Engineer: The target is a type II toxin-antitoxin system VapC family toxin from Geminicoccus.

Target sequence: MMYLLDTNVISELMKPMPDDNVRLWVMSTNSSQLFISVISLAEMVFGVERLPLGRRRTVLAAKLDDIRQRIFRANILGFGEDAAIRCGEIWALAQGKGRPPSLADAQIAATASVHSMTVATRDIDDFAAFGVPLVNPFDPKASA

Starting minibinder: MDIFEEILRALLEFYRRTGNRPAVMLMAMWATDAIFDDDDDDDDDDYYYDFYRSLMDRLEELME

Here is the predicted structure of the unmutated complex.
Amino acid sequence: MMYLLDTNVISELMKPMPDDNVRLWVMSTNSSQLFISVISLAEMVFGVERLPLGRRRTVLAAKLDDIRQRIFRANILGFGEDAAIRCGEIWALAQGKGRPPSLADAQIAATASVHSMTVATRDIDDFAAFGVPLVNPFDPKASA
Amino acid sequence: MDIFEEILRALLEFYRRTGNRPAVMLMAMWATDAIFDDDDDDDDDDYYYDFYRSLMDRLEELME
């Protein structure tokens, strides 16, 4: 099973004390099963760049560099033409189902779709309309 | 054995058993945060960065 981590899961892993269920879930996966999208990378870089200069920003920048260069390396997925087409399709389909989904969530779901991956996210409801497989690592049943 | 070597040994044992490189490196990140309390009081930032950087470098070297 291959997983594309949504930004909220990546953010949790960078916290000093991540949720116990999320830690267990990551520790129970195979090393080649975890991927991140360049969309989430952009969101993470934005989150660091908007922080004032200081220790917290410096620590998070160092962690994000290691996320990029040591931890996920070749498992960082670009956003190509196939994903862009899939994104437009699933974003339009989801738009009529109550709240419009964000473009970033549609891009992440489309990236997962073209790679046949399951999206790992805290916010199952935000992705429900895209028709991609989902898992919530914050749910204790995800590690079962 | 000092705390650095204890953590390194435990992480390498986990890696030997599972092959889960991403999890090992994240666990090193979490262990460093746990040691230094991450509260910004009178702690010296240099000790945090030296420990963190050394642990990550040693793990990457030894998992190669």

Analyst: All structures and mutation effects here are computed predictions, not measurements.

Engineer: The first candidate is p.Asp38Tyr, in the binder's second helix, where the aspartate has no steady target contact. What happens?

Analyst: It ranks about the same, so the starting design remains the reference. The tyrosine reaches target Pro16, Arg56 and Val59, but these contacts bring no evident benefit.

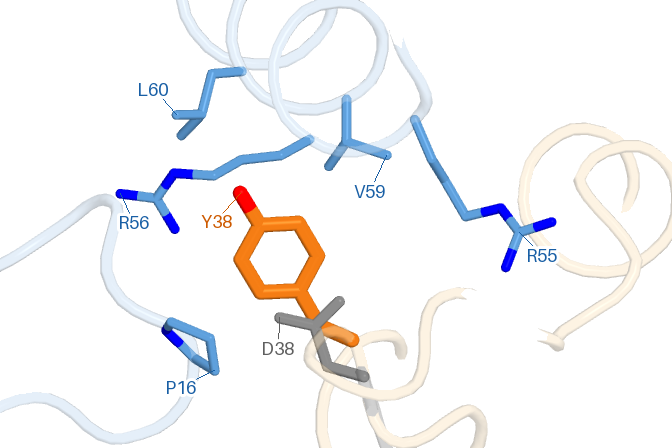
The p.Asp38Tyr site near target Pro16, Arg56 and Val59, with the old side chain gray, the new one orange and target residues blue. Dashes in these pictures mark polar contacts in a single prediction; some don't hold up in repeat predictions, and the text doesn't count them.

Engineer: And p.Pro22Ala/p.Asp45Leu? Binder Pro22, in helix two, touches target Ser31, while Asp45, in helix three, forms a salt bridge with target Arg55.

Analyst: The modelled interface improves, making this the reference. Binder Ala22, Asn20 and Arg21 all gain hydrogen bonds to target Ser31, and Leu45 lies against target Arg55 and Thr58. Replacing proline frees a backbone NH, and leucine adds nonpolar contact; either could explain the gain.

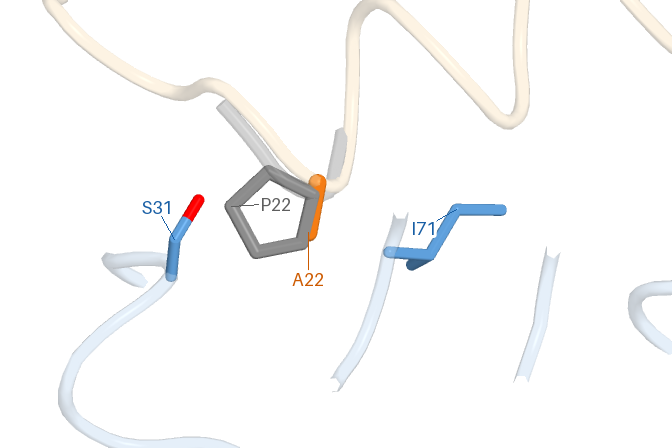
The p.Pro22Ala site with target Ser31 and Ile71.

Engineer: What about p.Phe36Ile/p.Tyr52Gln? The binder's Phe36 backbone hydrogen-bonds to target Arg55; Tyr52, in helix three, touches target Ala62 and hydrogen-bonds to Asp66.

Analyst: The pair is expected to reduce affinity and is dropped. Ile36 has no steady contact, Gln52 only grazes target Asp66, and binder Met56 loses its backbone bond to target Arg70. Both sites give something up, so the blame is unresolved.

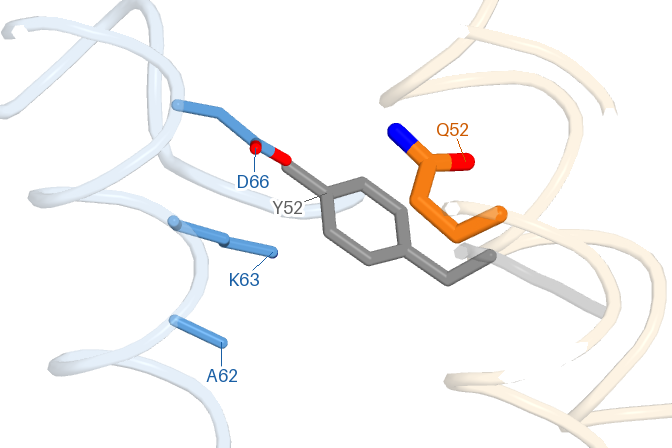
The p.Tyr52Gln site with target Ala62, Lys63 and Asp66.

Engineer: Next is p.Ala22Leu/p.Met29Arg, in helix two. The alanine sits against target Ser31, the methionine against target Lys63, Ile67 and Ile71.

Analyst: It ranks far worse, and the reference stands. Leu22 additionally reaches target Leu34, Ile71 and Phe72, possibly crowding them. Arg29 hydrogen-bonds to the backbone of target Lys63, but leaves the isoleucines and brings positive charge beside that lysine. Either mutation could be costly.

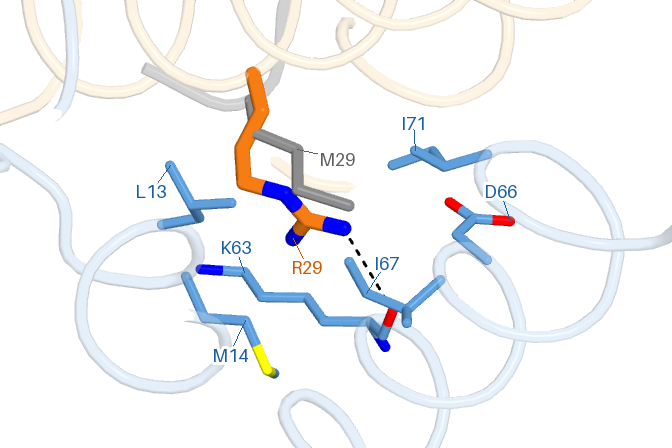
The p.Met29Arg site with target Lys63, Ile67 and Ile71.

Engineer: Does p.Ile35Val matter? This helix-two isoleucine has no lasting contact with the target.

Analyst: It is predicted to be tolerated, with no gain to carry forward. Valine makes no steady contact either.

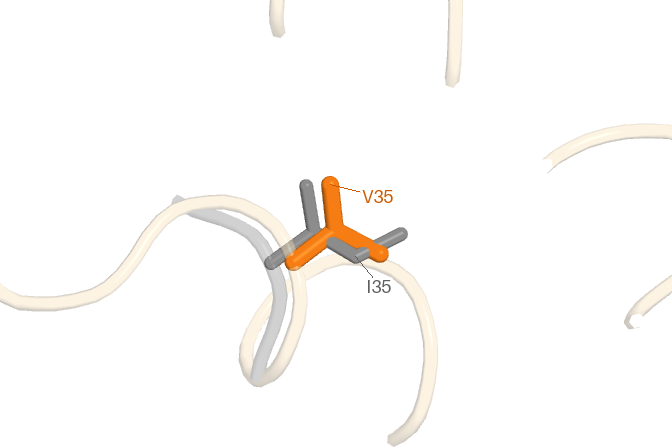
The p.Ile35Val site, with no target residue close enough to draw.

Engineer: Consider p.Met56Gln/p.Glu60Leu, in helix three. Binder Met56 rests on target Asp66 and Arg70, with a backbone bond to the arginine, which also forms a salt bridge with binder Glu60.

Analyst: The modelled interface deteriorates, so neither is kept. Gln56 only brushes those target residues, and Leu60 touches Arg70 without pairing with its charge. A looser hold around that arginine is a plausible cause.

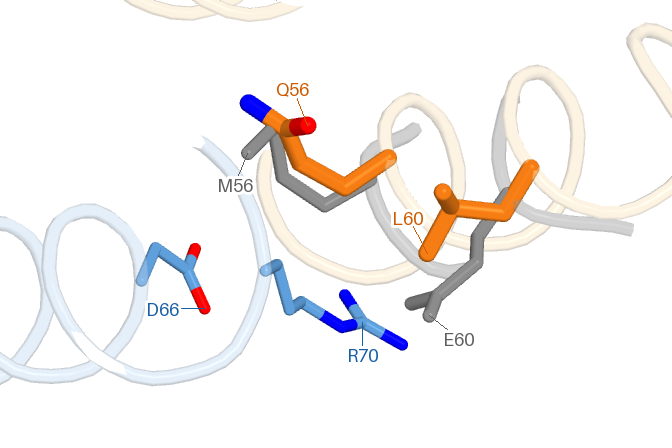
The p.Met56Gln/p.Glu60Leu sites with target Asp66 and Arg70.

Engineer: How does p.Leu26Phe fare? The leucine, in helix two, contacts target Leu13 and Ile71.

Analyst: It is expected to enhance affinity and becomes the reference. Phenylalanine keeps both partners and adds target Val26 and Ile67, while binder Trp30 also gains contact with Val26. The larger ring probably fills this hydrophobic patch more completely.

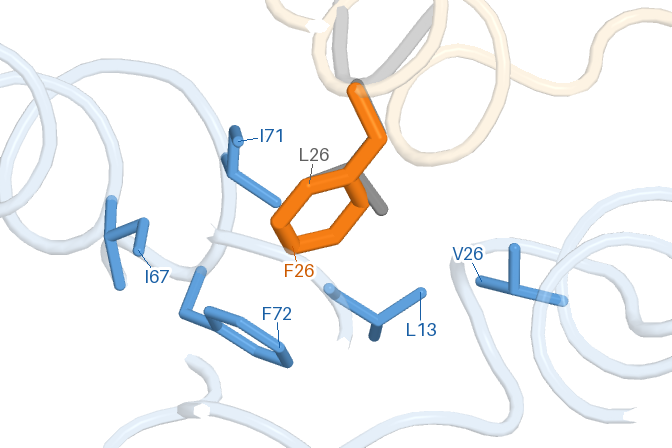
The p.Leu26Phe site with target Leu13, Val26, Ile67 and Ile71.

Engineer: Now p.Asn20Ser/p.Trp30Asp. Binder Asn20, in a loop, hydrogen-bonds to target Ser31 and the backbone of Val26, Met27 and Thr29. Binder Trp30 bonds to the target's Leu13 backbone and touches Leu13, Pro18, Arg23 and Val26.

Analyst: This is predicted to be damaging and is set aside. Ser20 retains only the bond to target Thr29, and Asp30 offers just a salt bridge to target Arg23. That pairing apparently cannot repay the combined loss of hydrogen bonds and aromatic surface.

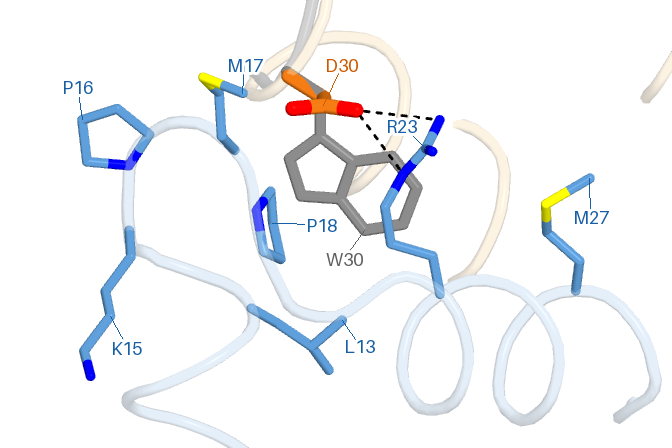
The p.Trp30Asp site with target Leu13, Pro18 and Arg23.

Engineer: What of p.Tyr52Phe, which removes the hydroxyl from the binder tyrosine that hydrogen-bonds to target Asp66?

Analyst: It ranks worse, leaving the reference unchanged. The ring lies against target Ala62, Lys63 and Asp66, but the hydrogen bond is gone. The earlier glutamine lacked it too, suggesting that a well-placed donor matters here.

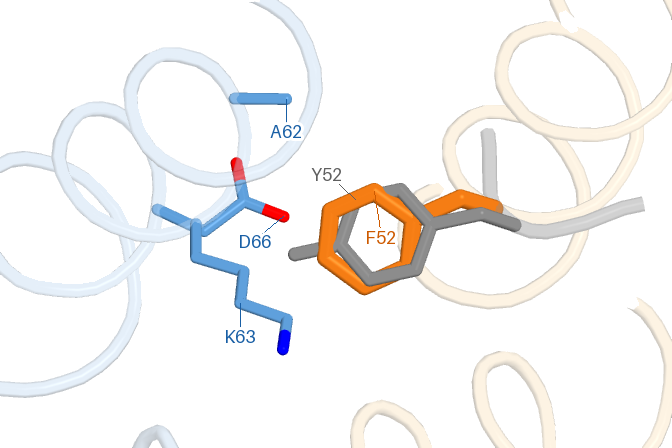
The p.Tyr52Phe site with target Ala62, Lys63 and Asp66.

Engineer: Take p.Trp30Tyr/p.Tyr48Met. Binder Trp30 spans target Leu13, Pro18, Arg23 and Val26; Tyr48, in helix three, touches target Val59.

Analyst: The modelled interface deteriorates sharply, and both are discarded. Tyr30 keeps target Pro18 and Arg23 but loses Val26 and Leu13, including the backbone bond. Met48 still meets target Val59, while binder Asp44 loses its salt bridge to target Arg55. The missing indole is a likely cause, though it is not isolated.

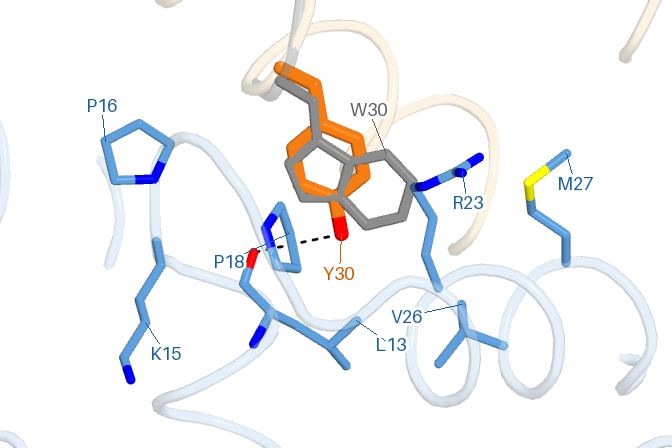
The p.Trp30Tyr site with target Leu13, Pro18, Arg23 and Val26.

Engineer: And p.Ala22Phe alone, where the binder's alanine touches target Ser31 and bonds to it through the backbone?

Analyst: It is expected to hurt and is not retained. Like leucine, phenylalanine reaches target Leu34, Ile71 and Phe72. However, binder Asn20 loses its bond to target Ser31, and binder Arg21 and Met25 slip off target Arg73 and Arg70, respectively. Bulk here seems to displace its neighbors.

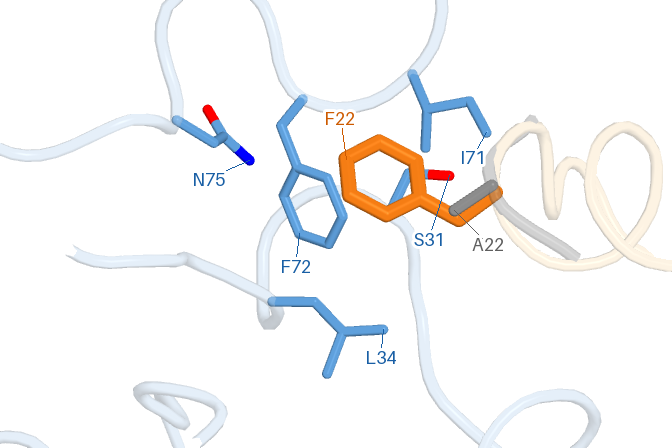
The p.Ala22Phe site with target Ser31, Leu34, Ile71 and Phe72.

Engineer: What does p.Asp42Glu do? This binder loop residue has no stable target partner.

Analyst: The ranking is essentially unchanged, as is the reference. Glutamate keeps the charge and finds no partner either.

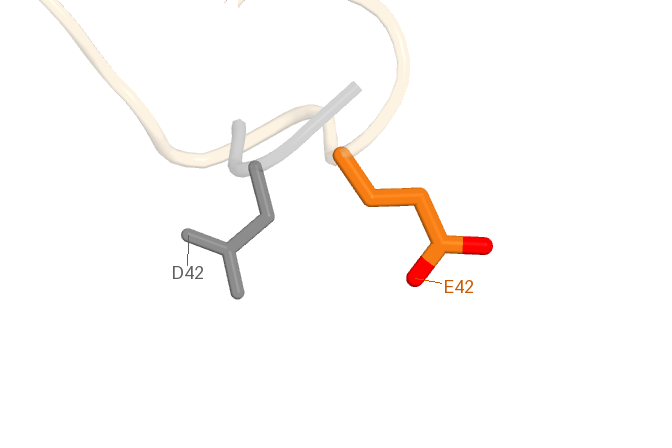
The p.Asp42Glu site, with no target residue near enough to show.

Engineer: Suppose they come as a pair, p.Asp42Glu/p.Asp44Ser, also replacing the loop aspartate that forms a salt bridge with target Arg55?

Analyst: That is predicted to be tolerated, without displacing the reference. Glu42 stays unengaged and Ser44 hydrogen-bonds to target Arg55, so a neutral polar partner seems sufficient.

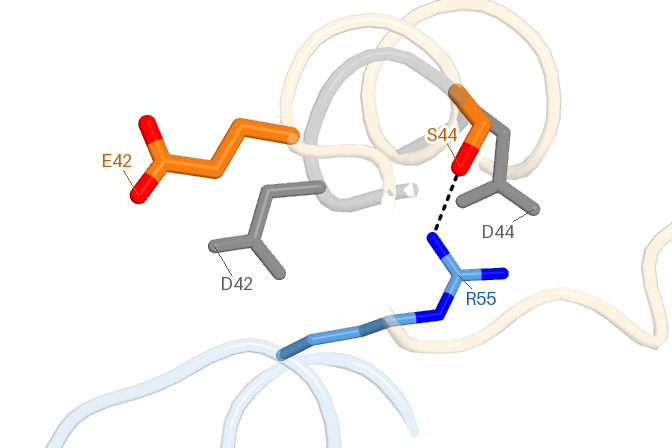
The p.Asp42Glu/p.Asp44Ser sites with target Arg55.

Engineer: In the binder's first helix, Tyr15 makes no steady target contact. How about p.Tyr15Phe?

Analyst: Predicted affinity hardly moves, so tyrosine stays. Phenylalanine is likewise out of contact, and a new salt bridge between binder Asp38 and target Arg55 brings no clear benefit.

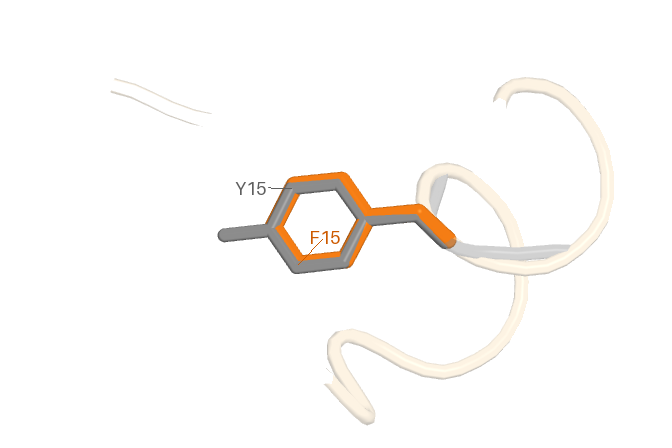
The p.Tyr15Phe site, with no target residue within drawing range.

Engineer: Next comes p.Asp41Gly/p.Tyr49Leu. Binder Asp41, in the loop, has no consistent partner; Tyr49, in helix three, rests against target Ala62.

Analyst: The pair is predicted to be advantageous and becomes the reference. Gly41 makes no steady contact, Leu49 just skims target Thr58 and Ala62, and binder Tyr52 gains contact with Ala62. These contacts don't readily explain the gain, and neither mutation can be credited alone.

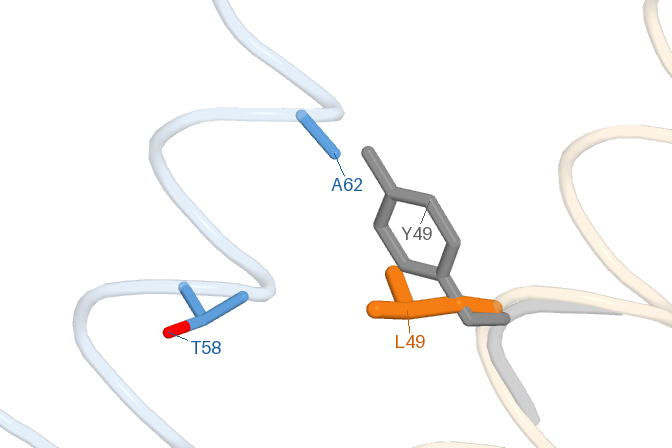
The p.Tyr49Leu site with target Thr58 and Ala62.

Engineer: What follows from p.Phe14Leu/p.Asp33Leu? Binder Phe14, in helix one, contacts target Met27. Asp33, in helix two, touches target Pro16 and forms a salt bridge with Lys63.

Analyst: They are expected to reduce affinity greatly and are dropped. Leu14 scarcely reaches target Met27, and Leu33 touches Pro16 and Lys63 without the charge pairing. Binder Asn20, Asp44 and Met56 also lose polar contacts, so the disturbance appears to spread across the interface.

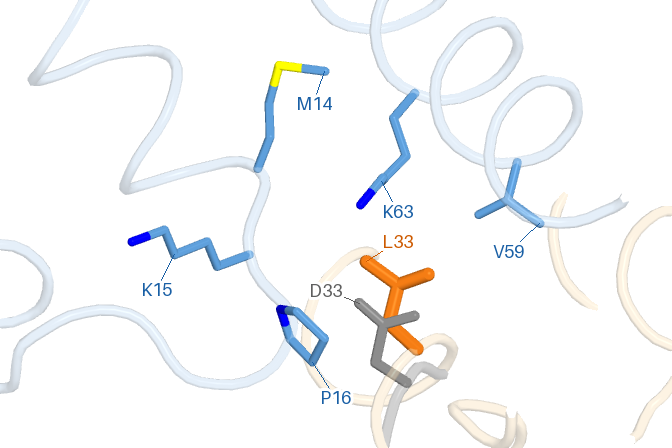
The p.Asp33Leu site with target Pro16 and Lys63.

Engineer: And p.Asp40Pro/p.Asp44Ser, in the binder's loop? Asp40 has no regular partner, while Asp44 pairs with target Arg55.

Analyst: The modelled interface is about as good as before, and the reference holds. Pro40 stays clear of the target, and Ser44 again substitutes a hydrogen bond for the salt bridge.

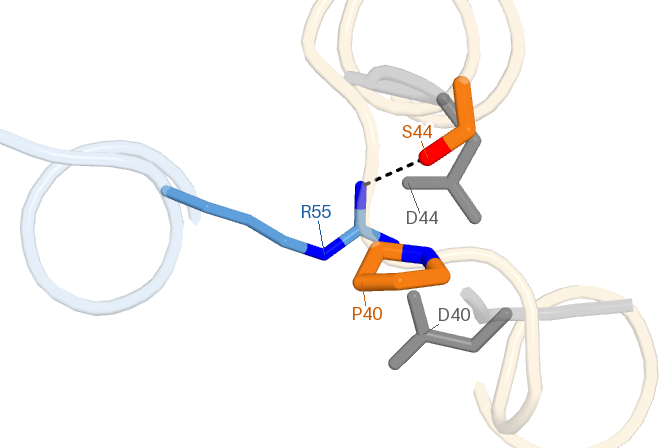
The p.Asp40Pro/p.Asp44Ser sites with target Arg55.

Engineer: Does p.Asp42Glu behave differently with glycine beside it? The aspartate still lacks a steady contact.

Analyst: It again ranks about level and is not adopted. Glutamate now touches target Arg55, apparently too peripherally to matter.

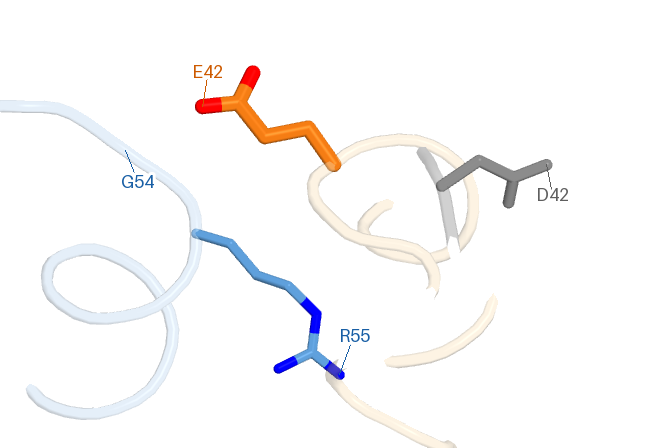
The p.Asp42Glu site near target Gly54 and Arg55, with the old binder laid onto the new pose.

Engineer: What about p.Glu60Gln, at the helix-three glutamate that forms a salt bridge with target Arg70?

Analyst: It is expected neither to help nor hurt, so glutamate remains. Glutamine still lies against target Arg70, and binder Asp42 gains a hydrogen bond to the target's Arg55 backbone. The salt bridge looks dispensable, which points tentatively to Met56 in the earlier double mutation.

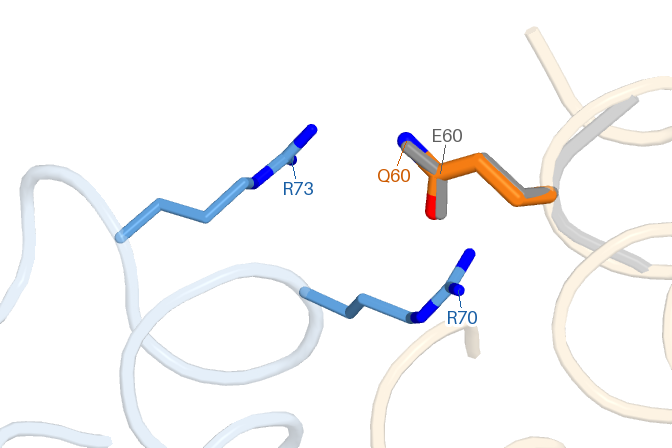
The p.Glu60Gln site with target Arg70 and Arg73.

Engineer: Which design is best overall?

Analyst: The reference carrying p.Pro22Ala/p.Leu26Phe/p.Asp41Gly/p.Asp45Leu/p.Tyr49Leu. It ranks far better than the start, and its interface is predicted with confidence.

Final sequence: MDIFEEILRALLEFYRRTGNRAAVMFMAMWATDAIFDDDDGDDDLDYYLDFYRSLMDRLEELME

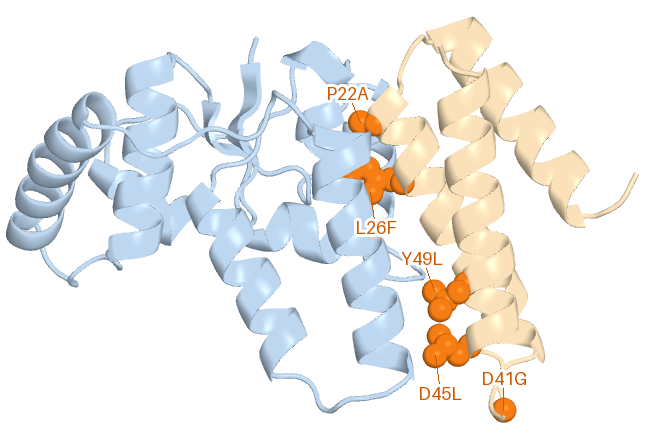
The whole final complex, with the target pale blue, the binder pale orange and side chains that differ from the start as orange spheres.

Engineer: What does this target want from a binder?

Analyst: The predictions favor aromatic bulk on the patch around target Leu13, Val26, Ile67 and Ile71, supplied by binder Phe26 and probably the neighboring Trp30, with its bond to the target backbone. They also favor a small residue at binder position 22, beside target Ser31, and Tyr52 with its hydroxyl bonded to target Asp66.

Paired mutations give less certain support for binder Asn20 as a hydrogen-bonding anchor, Phe14 against target Met27, nonpolar Met29 and acidic Asp33 near target Lys63, and Met56 beside target Arg70. The leucines at binder positions 45 and 49 and glycine at 41 belong to favorable pairs, but their separate contributions are unknown. Binder positions 15, 35, 38, 40 and 42 tolerate the substitutions tried, and 44 and 60 accept neutral polar residues.

The predictions argue against bulk at binder position 22 and losing the hydroxyl at 52, and more tentatively against shrinking Trp30 or placing positive charge beside target Lys63. Extra contacts seem most useful when they fill the hydrophobic patch without disturbing the surrounding hydrogen bonds.